The binder covers a mostly helical face of the Mycolicibacterium lipoprotein LprJ, where alanine, valine and isoleucine side chains form a nonpolar patch among several arginines and a lysine. It is a helical minibinder of 94 residues. All structures and binding effects described here are computed, and none is measured.

Target sequence: MFSRGVKTRVFATAVGVVALTASFGVSPAHADAQDDQFFAIVNDLKIPTTSAEEAGTVGRGVCDALTKGRIEPARTVRGVISQLMNQAGIDKHQAANLVRGAVKVYCPQNAPLVGR

Starting binder: SEDELYRLLNRFETDPNSPADDDLKFLIALVVFDLLENGEGYSEEEIRALAEDLVAAAERKDIDEMERLARDFLKDNPDLQREADEEFADFRAQ

Here is the predicted structure of the unmutated complex.
């Protein structure tokens, strides 16, 4: 089992360059920090999520929807909350706080649209 | 109509000169959304009247009055009352 996740085979060192140690060169740290922060919020809300990357995809999707819906903010916010409730099987309290968390982590400029 | 309610909410939520905090604006929206979703038996006119009263209280930053208004409105609806109580509790915990 590979708990540290390096896959493998990145060892495909067929190239033989120093870049082979570049498993470090992927910049997971920066994206991971926001995703890790949001993942903690998602877990505190008891929302089933398999990884910080999955959580981050959801959080950025929330922000994209809010930005696109700025002309009709109340309808947009209601729609996002309803969609989260249906897709993740969570209640309104969880969905609303997920939206607040996503805005806080990924798009604080949208705080006026969701009441922050 | 429902369109009039959304116009009220959109105007309130986007008014940069409103004295109400953004968090209070969102709290009103969540209460209204629950009524729209689950408020069988309330007319849109009744919900709008509550929303207007909540907006006025929020502009005075009077959260206790907001909670009292919601509790009085929801007196006969324990499930909706519980949902509103949770929203106010979440707001106070922040």
């Amino acid at each position: 089992m590979f708990s540290r996740g390096v896959k493998t085979r990145v060892f495909a060192t067929a190239v033989g360059v120093v870049a082979l140690t570049a498993s470090f060169g992927v910049s997971p740290a920066h994206a991971d920090a926001q995703d890790d922060q949001f993942f903690a919020i998602v877990n505190d809300l008891k929302i089933p999520t398999t990884s910080a990357e999955e959580a981050g995809t959801v959080g950025r999707g929330v922000c994209d929807a809010l930005t696109k819906g700025r002309i009709e903010p109340a309808r947009t916010v209601r729609g996002v909350i309803s969609q989260l409730m249906n897709q993740a099987g969570i209640d309104k309290h969880q969905a609303a706080n997920l939206v607040r968390g996503a805005v806080k982590v990924y798009c604080p400029q949208n705080a006026p649209l969701v009441g922050r | 109509s429902e369109d009039e309610l959304y116009r009220l909410l959109n105007r309130f939520e986007t008014d940069p000169n409103s004295p109400a905090d953004d968090d209070l604006k969102f709290l009103i929206a969540l209460v209204v959304f629950d009524l729209l979703e689950n408020g069988e038996g309330y007319s849109e006119e009744e919900i709008r009247a509550l929303a207007e009263d909540l907006v006025a209280a929020a502009e005075r930053k009077d959260i206790d009055e907001m909670e009292r208004l919601a509790r009085d409105f929801l007196k006969d609806n324990p499930d909706l009352q519980r949902e509103a109580d949770e929203e106010f509790a979440d707001f106070r915990a922040q």

At the outset, binder helix 1 lies along the target from Glu72 to Arg78. Helix 2 sets Phe26, Leu30 and Phe33 against the nonpolar patch, and helix 5 reaches the target's Lys92 and His93. Each mutation is made in the incumbent, the best binder so far.

## Trial 1: Position 87

E87D, in helix 5, is predicted to bind more tightly and becomes the incumbent. The shorter acid keeps the salt bridge to target Lys92. Meanwhile, binder Phe33 shifts from the target's Ala74 and Val77 toward Ile81, Ser82 and Met85. The benefit could come from the bridge's geometry or from this repacking.

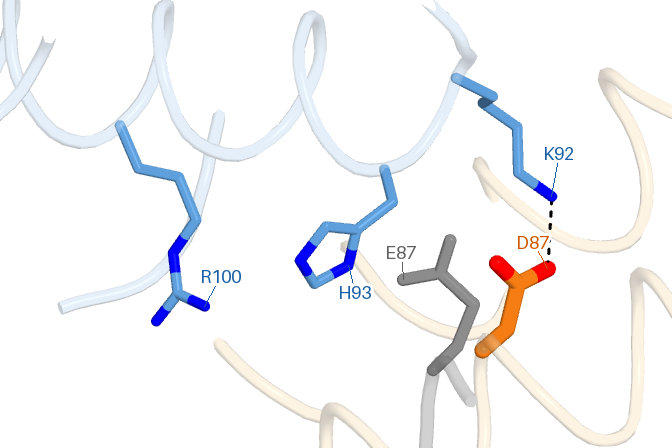
E87D near target Lys92, His93 and Arg100, with the old side chain gray, the new one orange and target residues blue. The close-ups each come from a single predicted structure, whose polar contacts are dashed; a bond that most other predictions lack is treated as absent in the text.

## Trial 2: Position 33

With F33V in helix 2, the design is predicted to bind more weakly. The phenylalanine spans target Arg78, Ile81, Ser82, Met85 and Lys92, whereas valine reaches only Arg78. New hydrogen bonds elsewhere in helix 2 apparently cannot repay the lost packing, and Phe33 stays.

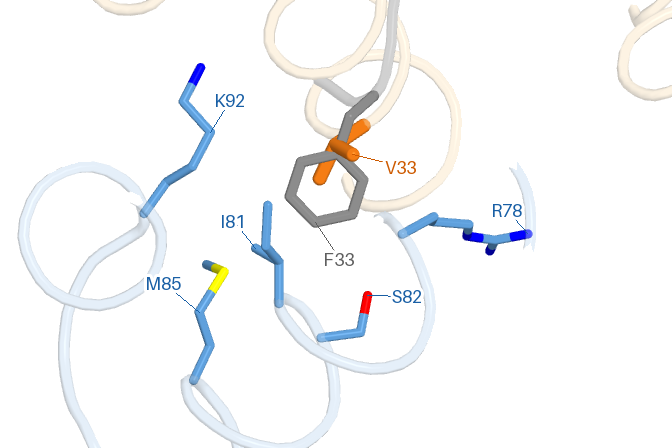
F33V with target Arg78, Ile81, Ser82, Met85 and Lys92.

## Trial 3: Position 3

D3E lengthens an acid in helix 1, and predicted binding weakens. Either side chain forms a salt bridge with target Arg75. Binder Asn10 loses its hydrogen bond to target Glu72, but the contacts offer no firm explanation. Asp3 is retained.

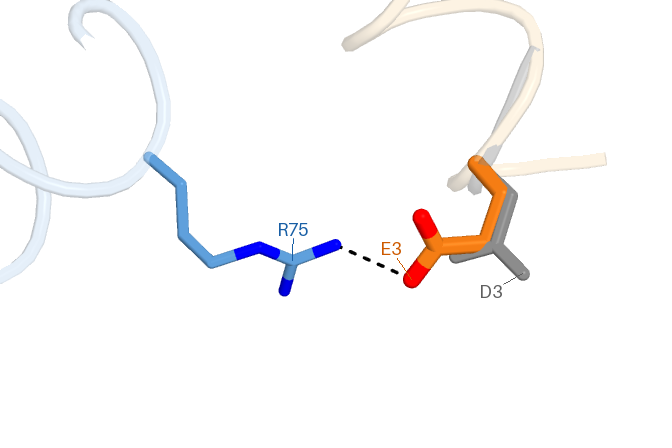
D3E beside target Arg75, with the old binder superimposed on the new pose.

## Trial 4: Position 33

The F33Y variant is predicted to bind more weakly and is set aside. Tyrosine touches the same target residues as phenylalanine, but binder Phe26 loses target Ile81, and the Asn10 bond to target Glu72 disappears. The added hydroxyl gains no hydrogen bond to the target, so it may be costly to accommodate.

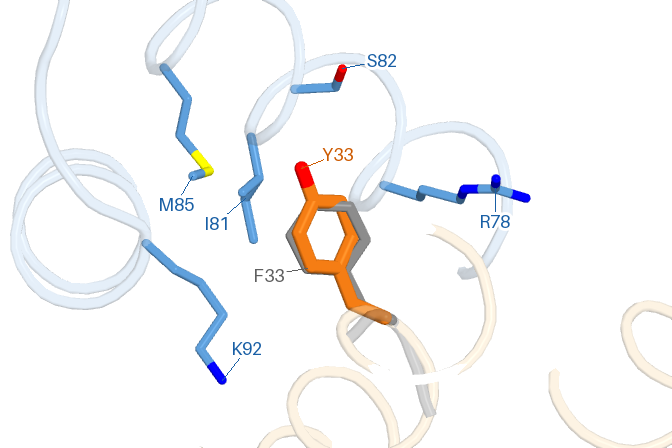
F33Y among target Arg78, Ile81, Ser82, Met85 and Lys92.

## Trial 5: Position 10

Weaker binding is predicted for N10D in helix 1, so the asparagine stays. Aspartate preserves the contact with target Pro73 and the hydrogen bond to the Ala74 backbone, but merely rests against Glu72. Replacing an amide donor with a carboxylate probably turns that hydrogen bond into repulsion between acids.

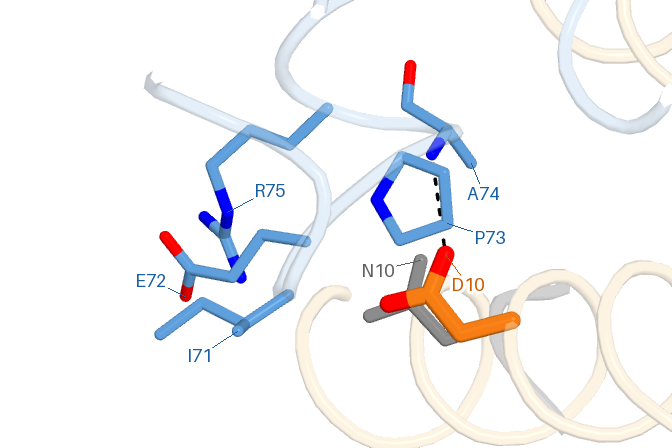
N10D against the target segment from Ile71 to Arg75.

## Trial 6: Position 8

L8F leaves predicted binding about the same and is not adopted. Neither residue at this helix 1 position makes a lasting contact with the target. The bond from binder Asn10 to target Glu72 vanishes here too, suggesting that its loss alone does not explain the earlier setbacks.

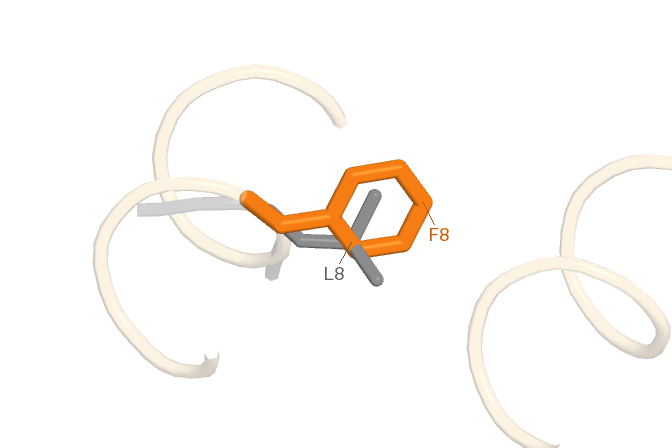
L8F, with no target residue near enough to draw.

## Trial 7: Position 9

L9K, one residue along, is predicted to bind far more weakly. Leucine sits against target Ala74, while the lysine variant cannot be placed reliably on the target, leaving its contacts unknown. Plausibly, a charge is poorly tolerated against this nonpolar spot or disturbs the binder's own packing. Leu9 remains.

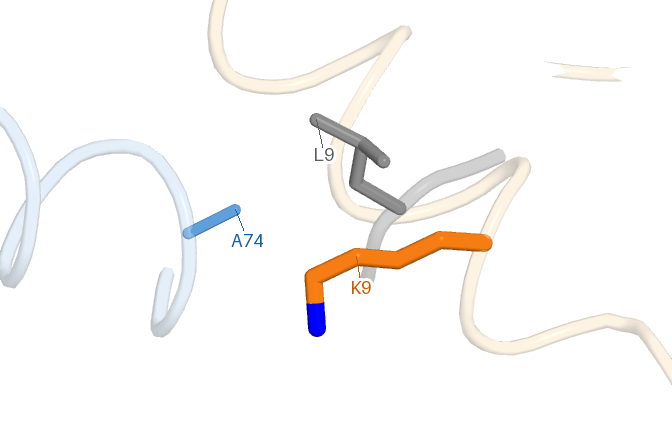
L9K near target Ala74, with the variant superimposed on the earlier design's pose.

## Trial 8: Position 13

E13I, also in helix 1, is predicted to bind far more tightly and takes over as the incumbent. Both side chains touch target Ala74, but isoleucine can cover its methyl group without stripping water from a charge, a likely source of the gain. Binder Phe33 also returns to target Ala74 and Val77, leaving Ser82, Met85 and Lys92.

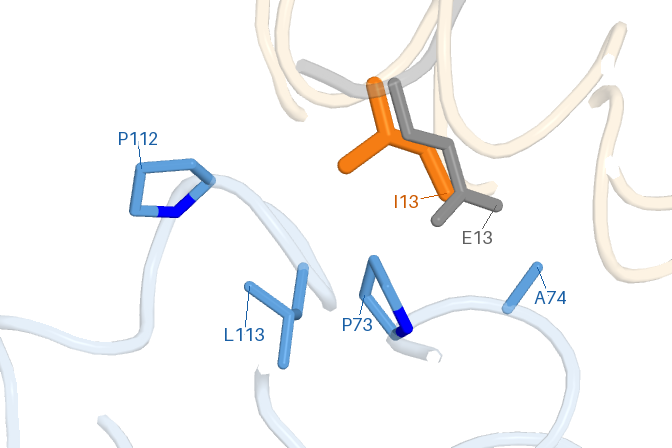
E13I with target Pro73, Ala74, Pro112 and Leu113.

## Trial 9: Position 13

With I13D, predicted binding becomes far weaker, and isoleucine is kept. Aspartate touches target Pro73 instead of Ala74, and binder Phe33 lets go of Ala74 and Val77. Both acids have now fared much worse than isoleucine, which supports reading this site as hydrophobic.

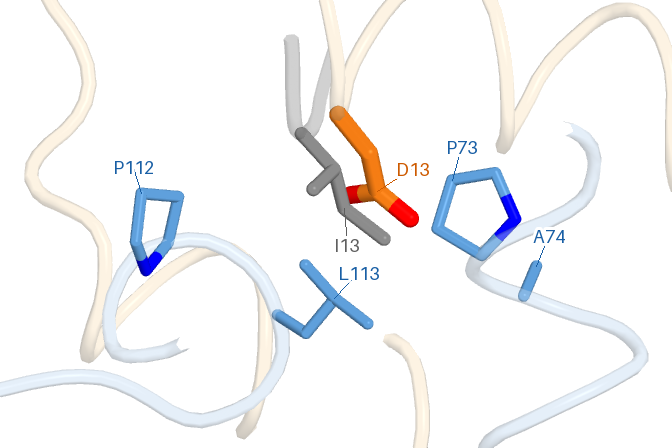
I13D with target Pro73, Ala74, Pro112 and Leu113.

## Trial 10: Position 90

The helix 5 mutation D90E is predicted to tighten binding and is carried forward. Glutamate keeps the packing and hydrogen bond with target His93 and adds a hydrogen bond to Asn97, so its extra reach probably helps. Elsewhere, binder Ile13 meets target Leu113 and binder Glu37 bonds to target Ser82, although binder Asp34 loses a salt bridge to Lys92.

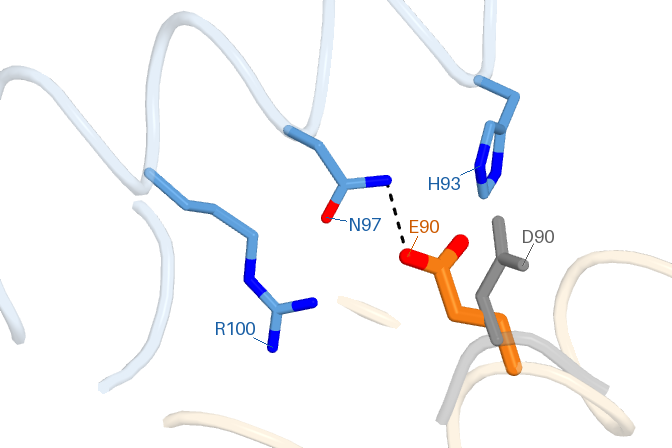
D90E beside target His93, Asn97 and Arg100.

## Trial 11: Position 86

E86A makes no appreciable difference to predicted binding, and the incumbent stands. Neither glutamate nor alanine consistently touches the target here, so this helix 5 acid appears dispensable even though its neighbour Asp87 forms a salt bridge.

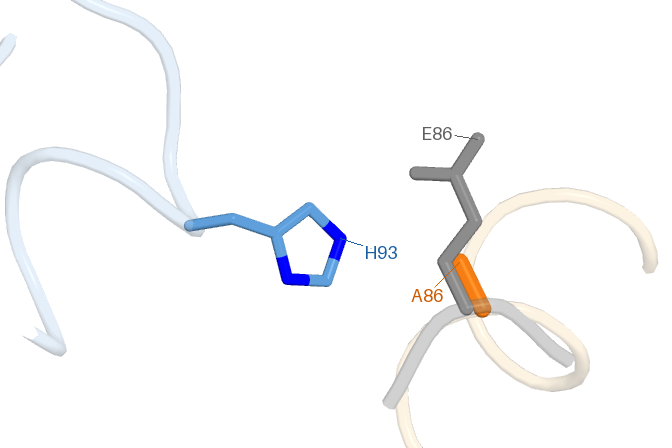
E86A near target His93.

## Trial 12: Position 23

D23Y, in helix 2, is predicted to bind more weakly and is dropped. Aspartate forms a salt bridge with target Arg100 and a hydrogen bond to the Arg116 backbone. Tyrosine only leans on Arg100, and binder Gln94 also loses its hydrogen bond to that arginine. Ring packing seems a poor substitute for this polar network.

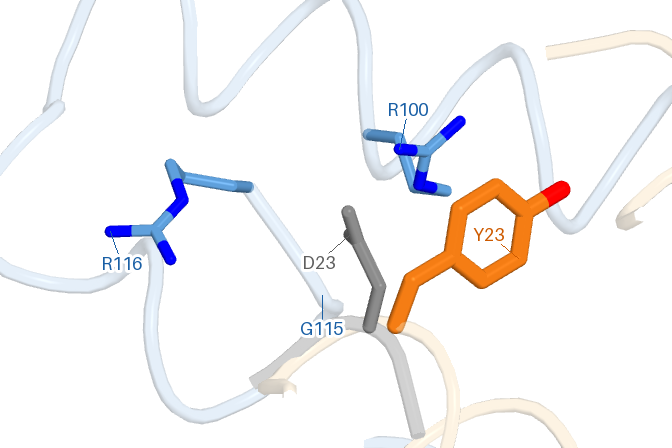
D23Y with target Arg100, Gly115 and Arg116.

## Trial 13: Position 8

Made in the current incumbent, L8F is again predicted to bind about equally well, and leucine stays. The position still has no stable target contact. Around target His93, binder Glu86 gains a hydrogen bond while Glu90 loses its packing, with no evident net effect.

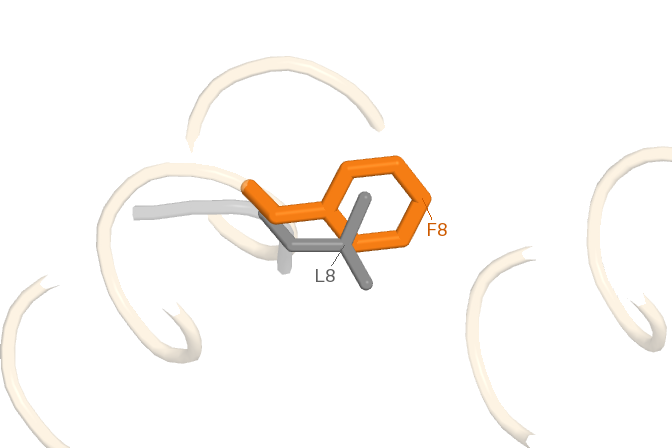
L8F, with no target residue within drawing range.

## Trial 14: Position 2

Predicted binding is essentially unchanged by E2Q at the start of helix 1, so Glu2 remains. Its salt bridge to target Arg78 gives way to a glancing contact from glutamine. The bridge may be expendable because binder Glu37 also pairs with that arginine, and exposed ion pairs often contribute little.

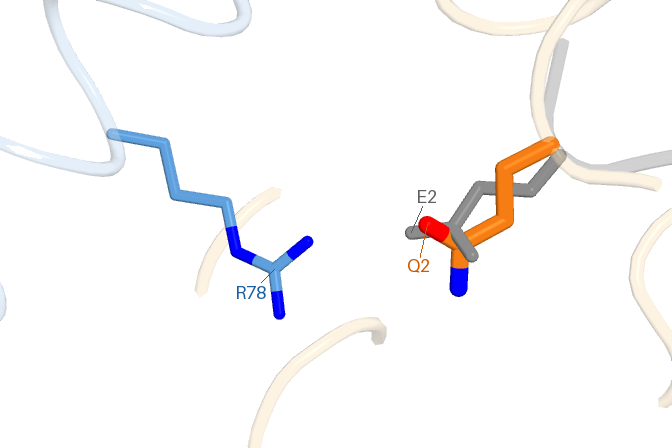
E2Q beside target Arg78.

## Trial 15: Position 33

F33L is predicted to bind more weakly and is not kept. Phenylalanine covers target Ala74, Val77 and Arg78, but leucine holds only Arg78, and binder Phe26 and Glu37 lose target Ile81 and Ser82, respectively. Taken with valine and tyrosine, this suggests that the site prefers a broad ring without a polar tip.

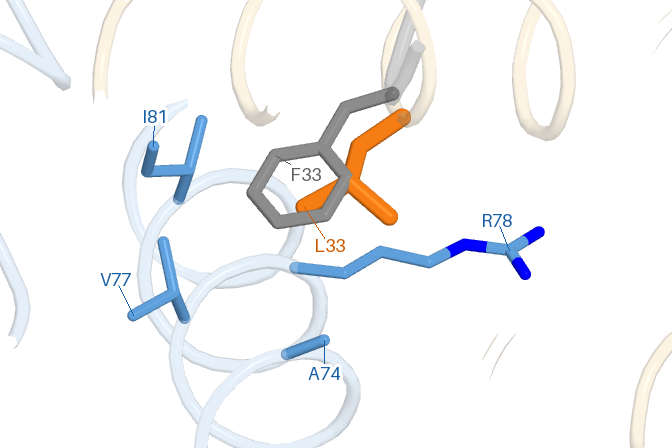
F33L against target Ala74, Val77, Arg78 and Ile81.

## Trial 16: Position 26

F26Y, in helix 2, is predicted to bind about as tightly as the incumbent, which stays. The ring keeps its contacts with target Ile81, Ala96, Arg100 and Val114, and tyrosine adds a hydrogen bond to the Ala96 backbone. That bond may just offset the cost of taking the hydroxyl out of water, a compensation that Tyr33 lacks.

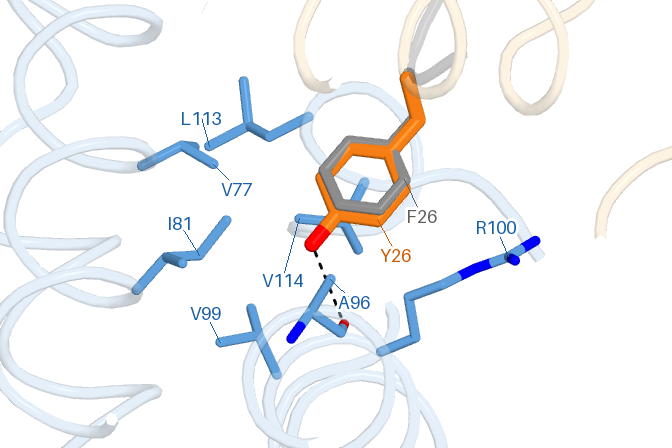
F26Y among target residues including Ile81, Ala96, Arg100 and Val114.

## Trial 17: Position 22

D22R reverses a charge in helix 2 with little effect on predicted binding, and is not adopted. Aspartate touches target Pro112 and pairs with Arg116. Arginine keeps Pro112, adds Gly115 and bonds to the Arg116 backbone, while binder Asp23 loses its links to Arg100 and Arg116. The gains and losses may roughly cancel.

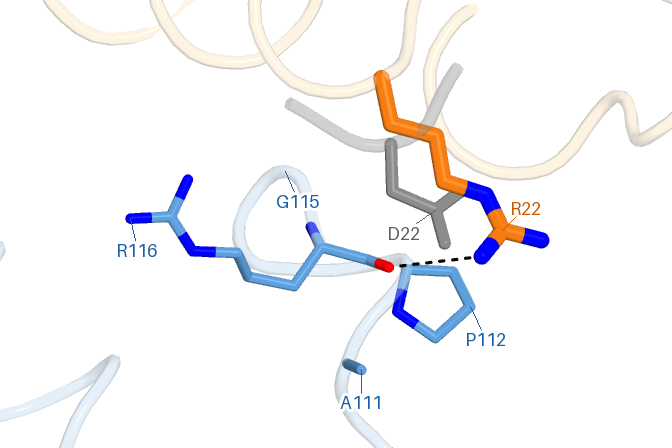
D22R with target Ala111, Pro112, Gly115 and Arg116.

## The resulting design

The best design carries E13I/E87D/D90E. It is predicted to bind far more tightly than the starting binder, and its interface is modelled with confidence.

Final binder: SEDELYRLLNRFITDPNSPADDDLKFLIALVVFDLLENGEGYSEEEIRALAEDLVAAAERKDIDEMERLARDFLKDNPDLQREADEDFAEFRAQ

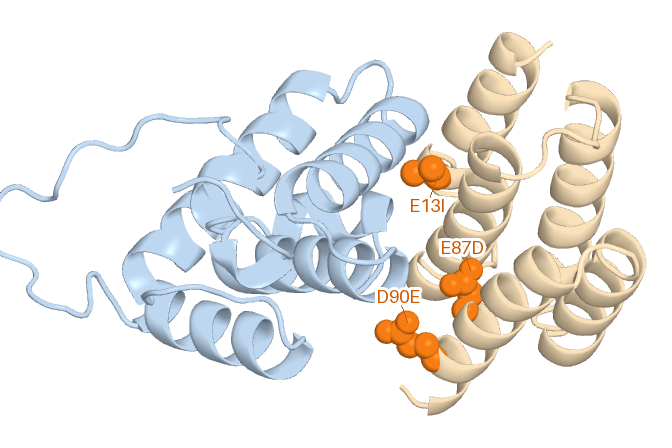
The whole final complex, with the target pale blue, the binder pale orange and the E13I/E87D/D90E side chains as orange spheres.

## What LprJ wants from a binder

The predictions favor nonpolar cover over target Ala74, supplied by binder Leu9, Ile13 and Phe33. Position 33 does best with phenylalanine among the residues tried, while position 26 accepts phenylalanine or tyrosine against target Ile81, Ala96 and Val114.

Around this core, they favor polar side chains of suitable reach: binder Asp3 at target Arg75, Asn10 at Glu72, Asp23 at Arg100, Asp87 at Lys92, and Glu90 at His93 and Asn97. Aspartate and glutamate are not interchangeable at positions 3, 87 and 90, whereas positions 2, 8, 22 and 86 tolerate the mutations tried.

The changes to avoid are an acid at binder position 10, tyrosine at 23, and a smaller or hydroxylated side chain at 33. The largest predicted penalties come from charge beside target Ala74, whether lysine at position 9 or an acid at 13.